# Mutating a minibinder against a Rieske domain-containing protein

Target, a Rieske domain-containing protein (possibly just one domain of it): MSTGHRDVVVAGLADLRERERVVVEVDGLELGVYLHAGEVRAWHNVCPHQGGPVCQGKIMPRTIQPLRDDRKSAGPAFHPADRNIVCPWHGFEFDILTGRHPAHSGVGLRPIPVRVEGDEVIVTI

Starting 64-residue minibinder: GRIFQLPEGATEDEAIDKLLELAKKYPFTDPFTVEVPSGDYIYSYALRREGDLNLLETYKMPRQ

Backbone model:
């Protein structure tokens, strides 16, 4: 009998590419599976702040403010490539690829091992 | 990251000045995040260097 980890196909890669993110439940574990910049990530659907369903939140461009030569803000803009997952409860933000809060790297989402084989997206739980 | 706290009431400009000061003083370490308490929230300010540009990022989080 096995008590170890197991691999589960959770999405087709083409479907994930089209939808950007899917939220799935596997054996009571709820997780979000993301594709961004050619990289696949899976995160536990629990915000480290107070347990909110972080993977149900929006994927937003990272807000940046380029500083001018006089060191004053030129106003808000969106980073062309970086994306944050925004928890719907209290608005905590996590980089979609690292799972870390961009300003507090010690605060982050729990990673779930994930890989792609052919058209299958596979998590290990 | 490394955290530097400013007193409650500090402005965004003061946080930027502190971030630039810390980057100059500590050029070979991970960048600092500057925090400013404001009521029930903490505002976090971070700089990221991209090419010749400094990009300010601002985040708000509940204090509790």
């Amino acid at each position: 009998m096995s008590t170890g980890h197991r691999d589960v196909v959770v999405a087709g890669l083409a479907d994930l590419r089209e939808r950007e993110r899917v939220v799935v439940e596997v054996d009571g574990l709820e997780l979000g599976v993301y594709l961004h910049a050619g990289e696949v990530r899976a995160w536990h659907n629990v915000c480290p702040h107070q347990g909110g369903p972080v993977c149900q939140g929006k994927i937003m461009p990272r807000t940046i403010q380029p500083l001018r030569d006089d060191r004053k803000s030129a106003g808000p803009a969106f980073h062309p490539a970086d994306r944050n997952i925004v928890c719907p409860w209290h608005g905590f933000e996590f980089d979609i690829l690292t799972g870390r809060h961009p300003a507090h790297s010690g605060v982050g989402l729990r990673p779930i091992p994930v890989r792609v084989e052919g058209d299958e997206v596979i998590v290990t739980i | 990251g490394r955290i530097f706290q400013l007193p409650e009431g500090a402005t965004e400009d003061e946080a930027i000045d502190k971030l630039l000061e810390l980057a100059k003083k500590y050029p070979f370490t991970d960048p600092f995040t500057v925090e400013v308490p404001s009521g029930d929230y903490i505002y976090s300010y971070a700089l990221r260097r991209e090419g010749d540009l400094n990009l300010l990022e601002t985040y708000k989080m509940p204090r509790q």

The site combined a target strand, Gln65 to Leu67, with a loop running from His101 to His104. Phe92 and His49 offered rings to lie against, while Arg62, Arg71, His79 and Asp82 supplied polar partners. The binder's fourth strand paired with the target strand, backbone to backbone, through Asn54 and Leu56.

All structures and outcomes here were computed, not measured. Each design was made from, and compared with, the best one so far, called the reference. Mutations always refer to the binder.

## 1. I3L, E57M and P62V

The predicted result was a large loss of binding relative to the reference. The binder's Glu57 had formed a salt bridge with the target's Arg62, which neutral methionine could not reproduce. Pro62 had rested on the target's Phe92, and Ile3 had only grazed its His104. The mutant could not be placed reliably, and the blame could not be divided.

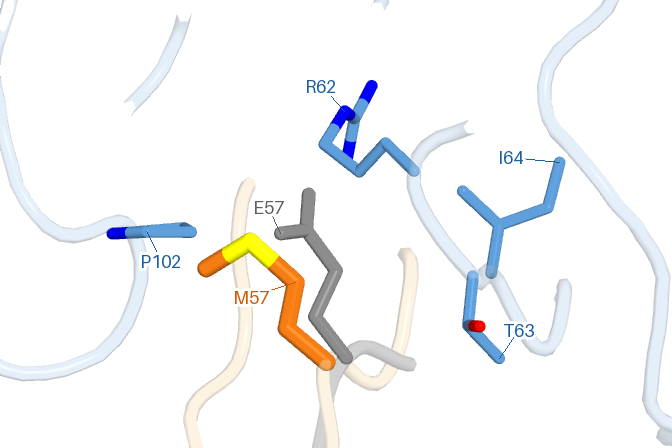
E57M near the target's Arg62 and Ile64, with the old side chain in gray, the new one in orange and target residues in blue. Here and below, any dashes link polar atoms that lie close in one sampled model; the description keeps to bonds found in a majority of the models.

## 2. L56A and P62E

Modelled engagement of the target fell sharply, leaving no trustworthy pose. Leu56 had covered the target's Gln65 and Leu67, a job for which alanine was probably too short. Glutamate at 62 put a charge where proline had met the target's Phe92 ring. Either loss of nonpolar contact could have mattered.

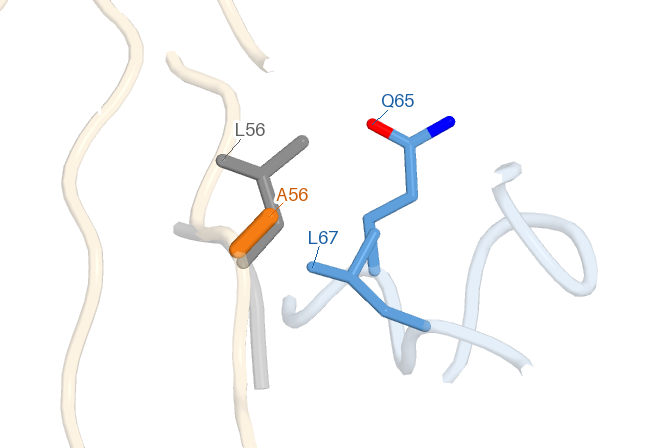
L56A beside the target's Gln65 and Leu67.

## 3. S44D and Y59F

With these mutations, the binder was expected to underperform the reference, and its position became uncertain. Ser44 had hydrogen bonded to the target's His104, while Tyr59 lay against Glu93 and the His101 to Ala103 stretch. The added charge or the missing tyrosine hydroxyl may have suited this partly polar surface poorly.

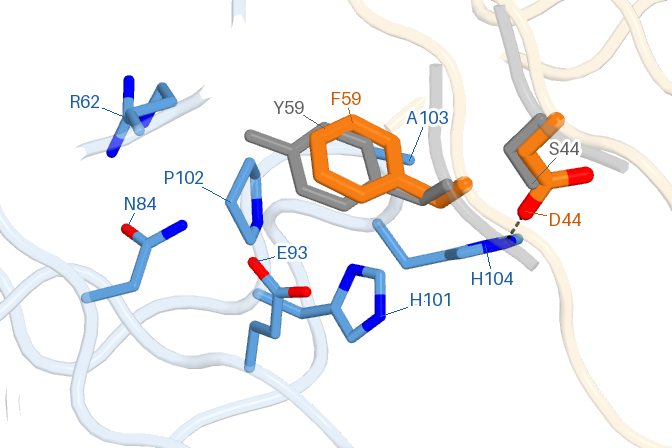
Y59F and S44D near the target's Glu93 and His101 to His104.

## 4. R48W and E57V

Compared with the reference, this binder showed a large drop in predicted affinity. Arg48 had formed a salt bridge with the target's Asp82 and a hydrogen bond with His79, and Glu57 had paired with the target's Arg62. Two hydrophobic replacements plausibly left that polar patch unsatisfied, though no dependable pose was available to inspect.

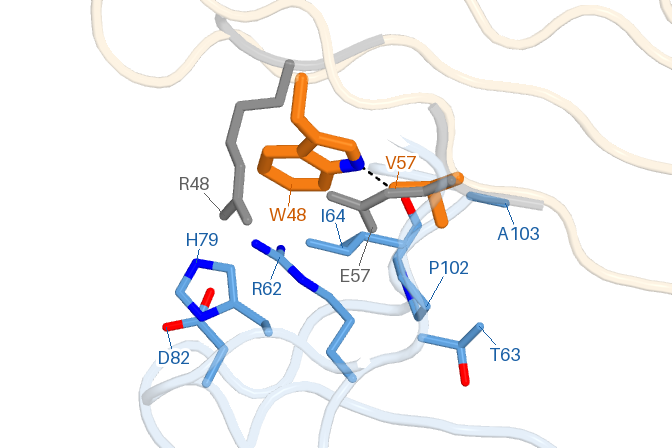
R48W and E57V near the target's Arg62, His79 and Asp82.

## 5. R48I

Computed binding came out far below the reference, again without a credible pose. This mutation stood alone, so the loss belonged to position 48. Isoleucine removed a possible repulsion from the target's Arg62, but could offer nothing polar to His79 or Asp82. Arginine's reach and hydrogen bonding apparently outweighed its like-charged neighbor.

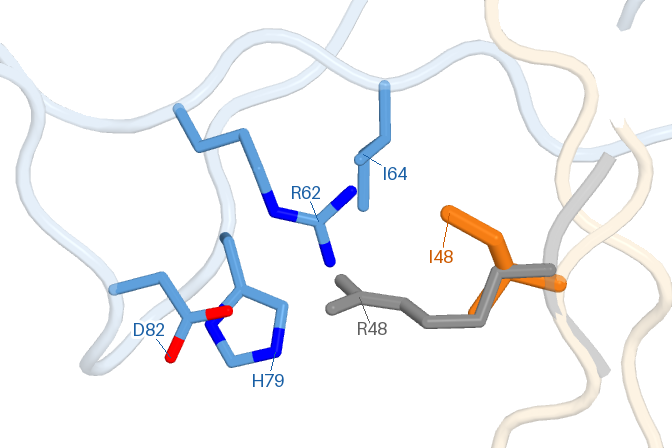
R48I among the target's Arg62, Ile64, His79 and Asp82.

## 6. L20E, K24Q and T33I

Predicted engagement weakened greatly, and the binder's placement was unresolved. On paper, the helix mutations suited the target's Arg71: one added an opposite charge, the other removed a like one. However, Leu20 had leaned on that arginine, and Thr33's hydrogen bond to the target's Ala103 backbone presumably needed a hydroxyl that isoleucine lacked. Either cost may have dominated.

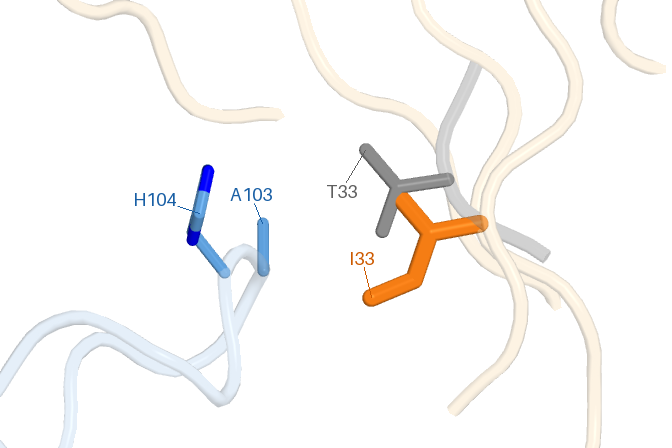
T33I next to the target's Ala103 and His104.

## 7. P31F, S44Q and Q64L

Carrying these three, the binder was predicted to outbind the reference. Phe31 reached the target's Ala103, where proline had made no lasting contact. Gln44 exchanged serine's hydrogen bond to the target's His104 for one to His101, and also touched Ala103. At the binder's tip, Gln64's backbone hydrogen bond to the target's His49 gave way to leucine nestled against His49, Phe92 and Val107, a sensible home for a hydrophobic side chain.

Elsewhere, Arg48 traded the target's Asp82 for the backbone of Pro102, and Asp13 paired with the target's Arg71. No single mutation could claim the gain, and all three entered the new reference.

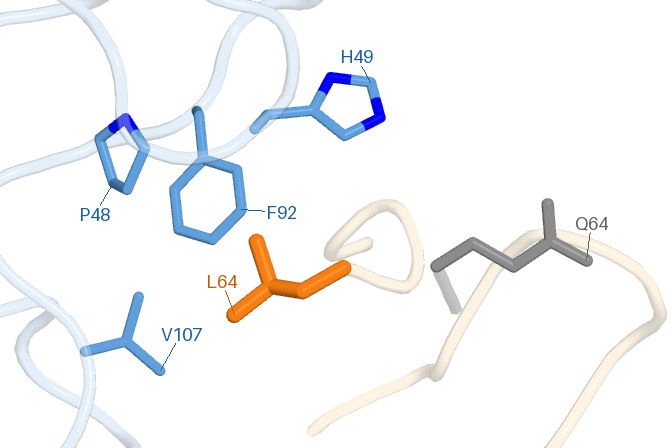
Q64L by the target's His49, Phe92 and Val107, with the old binder superimposed on the new pose.

## 8. E57L and L64M

Modelled affinity was lower than the reference's. Leu57 still lay against the target's Arg62, though without glutamate's complementary charge. Met64 failed to hold leucine's contacts with the target's His49, Phe92 and Val107, perhaps because it was more flexible. Gln44's hydrogen bond also disappeared, so several causes were possible.

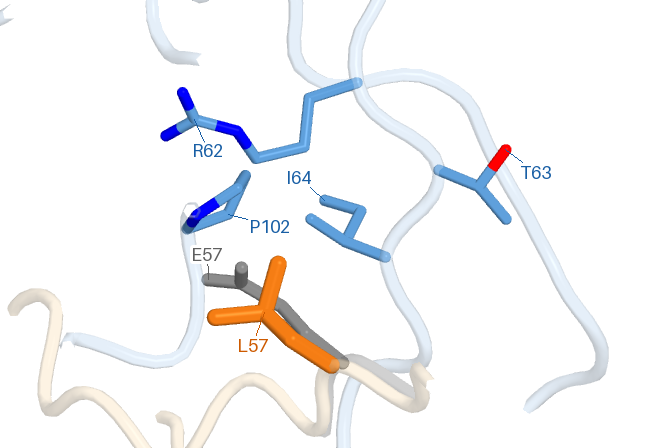
E57L beside the target's Arg62 and Ile64.

## 9. E12A and D17P

The outcome was a loss of predicted binding. Position 12 had no stable target contact in either form, but Asp17 had made a salt bridge with the target's Arg71. Proline removed it, and Asp13's bridge to the same arginine went too. Since proline lacks a backbone NH, it may also have distorted the helix.

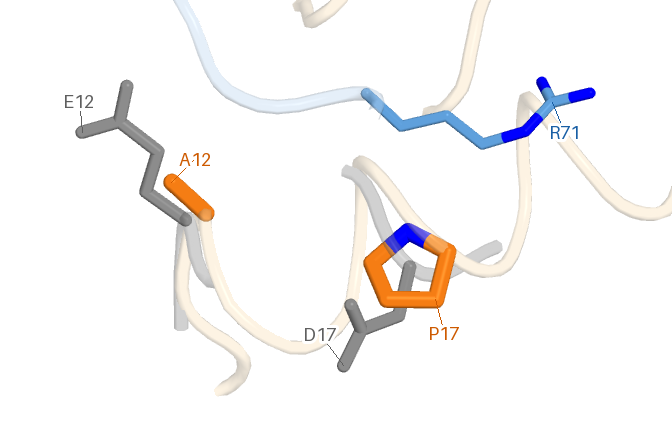
D17P and E12A, shown with the target's Arg71.

## 10. A46V

Computed engagement of the target strengthened. Alanine on the binder's third strand had scarcely reached the target's Ala103, whereas valine sat against it. Valine suits strands, and its extra methyl groups probably filled a small gap. The gain came even as Phe31 slipped off Ala103, and Val46 joined the reference.

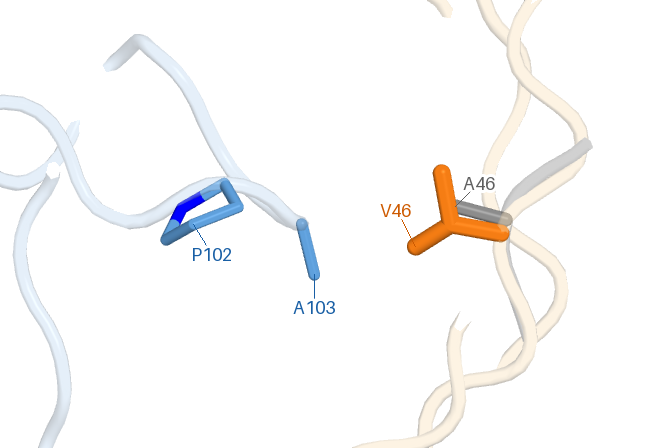
A46V facing the target's Pro102 and Ala103.

## 11. G9N, F31P and Q44S

With this set, the binder was expected to fall far short of the reference. Position 9 stayed clear of the target, and Phe31 had only a glancing contact to lose. The clearest change was at 44, where serine returned to the target's His104 and gave up glutamine's contacts with His101 and Ala103. That hinted at the value of the longer side chain without isolating it.

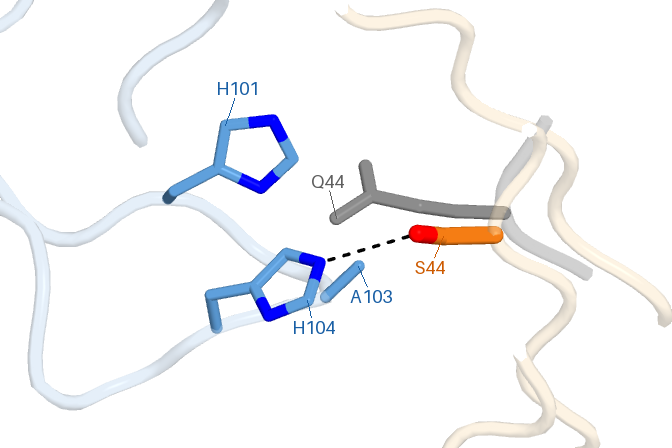
Q44S near the target's His101, Ala103 and His104.

## 12. V46I, N54Q and L56M

Predicted affinity declined relative to the reference. Ile46 added the target's Pro102 to its Ala103 contact, Gln54 gained hydrogen bonds to Asp69 and the Leu67 backbone, and Met56 kept leucine's partners. Tyr59 did come away from the target's Ala103, possibly crowded by isoleucine, but the contacts offered no clear explanation.

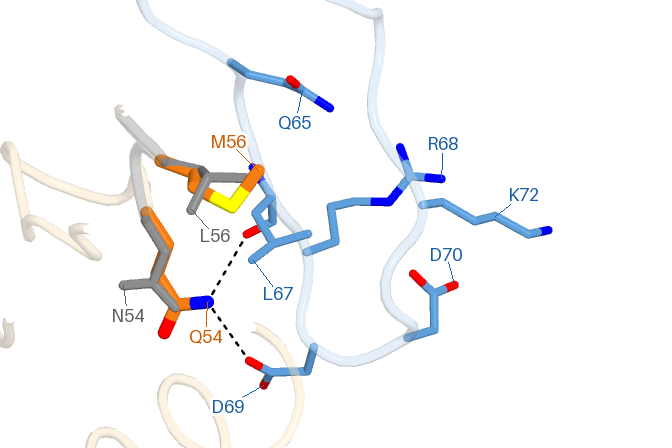
L56M and N54Q alongside the target's Gln65, Leu67 and Asp69.

## 13. F31V

Modelled binding was about level with the reference. Phenylalanine had merely brushed the target's Pro102 and Ala103, and valine made no lasting contact. With Val46 in place, the large ring appeared dispensable, though the reference kept it.

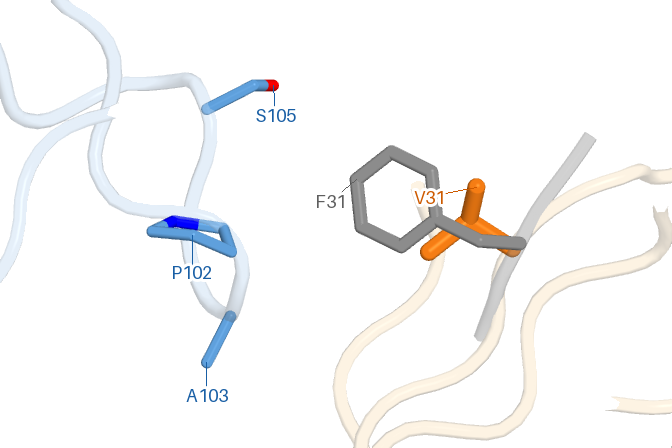
F31V near the target's Pro102 and Ala103.

## 14. L55I and R63K

Engagement was predicted to weaken, conservative as both swaps were. Ile55 met the target's Ile64 and Pro66, as leucine had, though branching nearer the backbone may have altered the fit. Lys63 hardly reached the target's His49, losing the backbone hydrogen bond seen with arginine. Either could have been responsible.

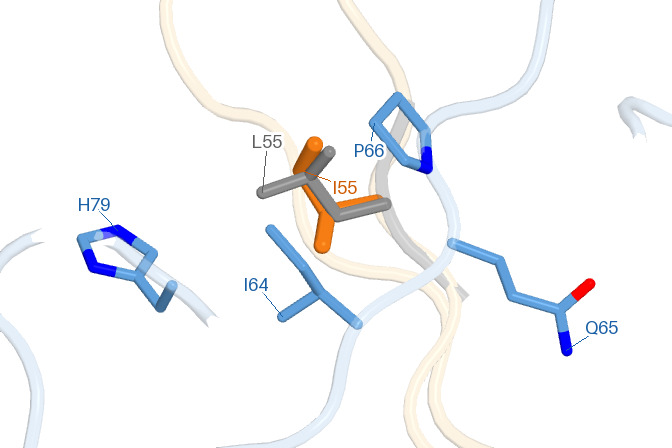
L55I against the target's Ile64 and Pro66.

## 15. F31P, M61F and L64Q

This combination was expected to leave the binder well behind the reference, by a large margin. Position 31 remained peripheral, and Phe61 touched the target's Phe92 just as methionine had. Polar Gln64, however, left the target's His49 and Phe92 and only skimmed Gln50. Pro62 also lost the target's His49, and Gln44 its bond to His101. A loosened tip was a plausible cause, although the other mutations may have contributed.

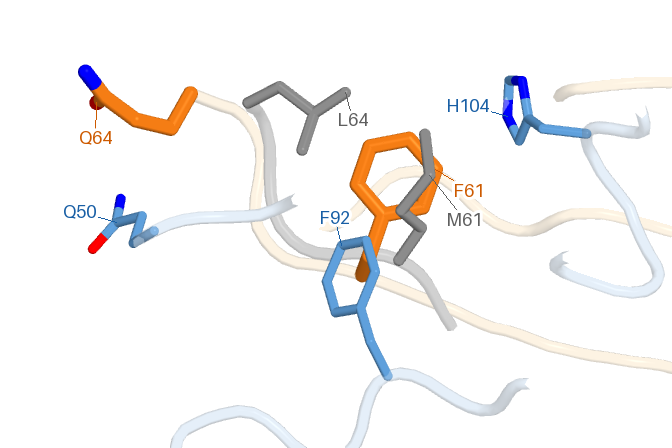
L64Q and M61F near the target's Gln50, Phe92 and His104, with the old binder overlaid on the new pose.

## 16. K24R and N54I

Against the reference, this binder gained predicted affinity. Neither residue at 24 held a target contact. Ile54 kept asparagine's backbone pairing with the target's Leu67 and added side-chain packing against it, making it the likelier, though unproven, contributor. Glu50 also gained a salt bridge with the target's Arg62, while Asp17 lost its bridge to Arg71 and Leu56 drew away from Leu67. Both mutations were carried forward.

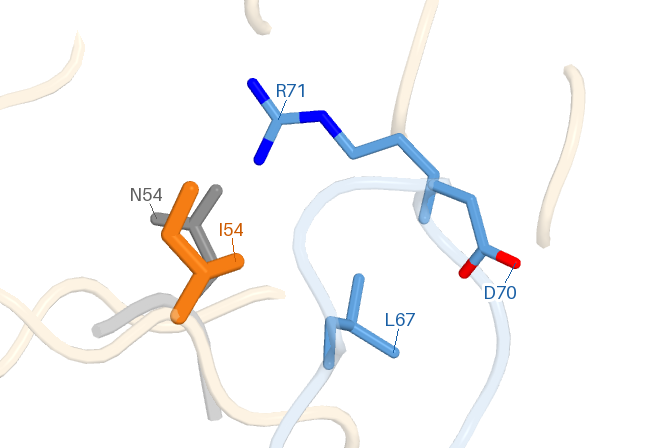
N54I beside the target's Leu67, Asp70 and Arg71.

## 17. I3N, L20M and L55V

The computed result was a steep loss of binding. Asn3 largely gave up isoleucine's contact with the target's His104. Met20 still lay on the target's Arg71, and the shorter Val55 on Ile64 and Pro66. Ile54 came off the target's Leu67, Tyr59 left Ala103, and Glu50 lost its hydrogen bond to His79, suggesting a wider shift that no one mutation could be blamed for.

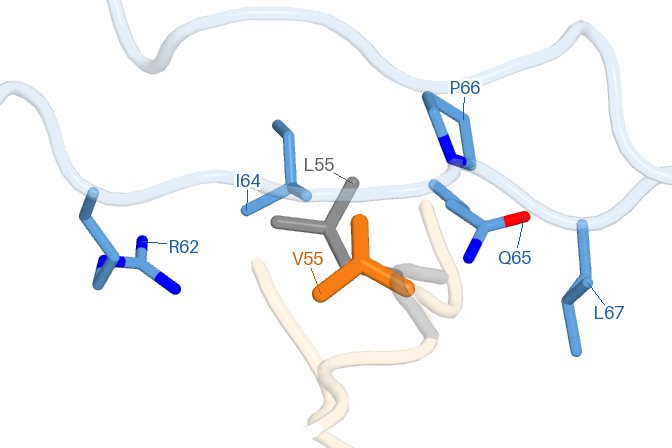
L55V near the target's Ile64 and Pro66.

## What the target wants

The best binder was design 16, with K24R, P31F, S44Q, A46V, N54I and Q64L. It was predicted to bind far better than the start, with a confidently modelled interface.

Final sequence: GRIFQLPEGATEDEAIDKLLELARKYPFTDFFTVEVPSGDYIYQYVLRREGDLILLETYKMPRL

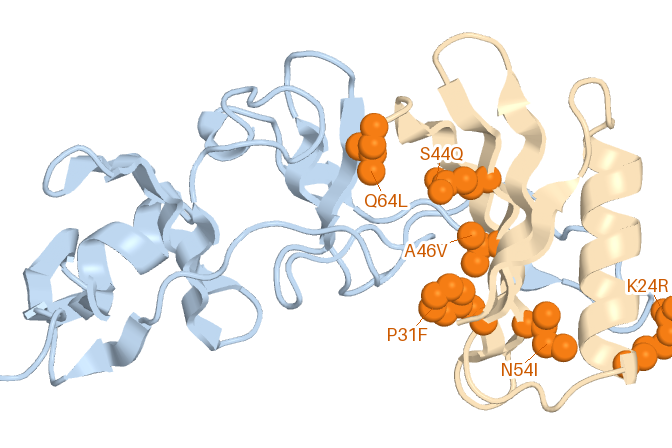
The final complex, with the target in pale blue, the binder in pale orange and side chains that differ from the start as orange spheres.

The predictions favored a binder strand paired with the target's Gln65 and Leu67 and lined with hydrophobic side chains: Ile54, Leu55 and Leu56. Further along, the binder's Met61, Pro62 and Leu64 covered the target's Phe92, with the last two also reaching His49 and Arg63 supplying a backbone hydrogen bond there.

Around the target's His101 to His104 loop, they favored a mixture: Val46 and Ile3 for nonpolar contact, Tyr59 as an aromatic cover, and Gln44 and Thr33 for hydrogen bonds. Near the target's Arg62 and His79, they favored keeping the binder's charged Arg48, Glu50 and Glu57. Position 31 tolerated a smaller side chain.

The clearest thing to avoid was replacing Arg48 with a hydrophobic residue. Designs that stripped the charge from 57, shrank Leu56, changed Leu55 or Leu64, or put proline in the helix also fared worse in the predictions, though always alongside other mutations. Extra contacts alone did not guarantee a predicted gain; the one isolated improvement came from a small hydrophobic side chain that reached the target's Ala103.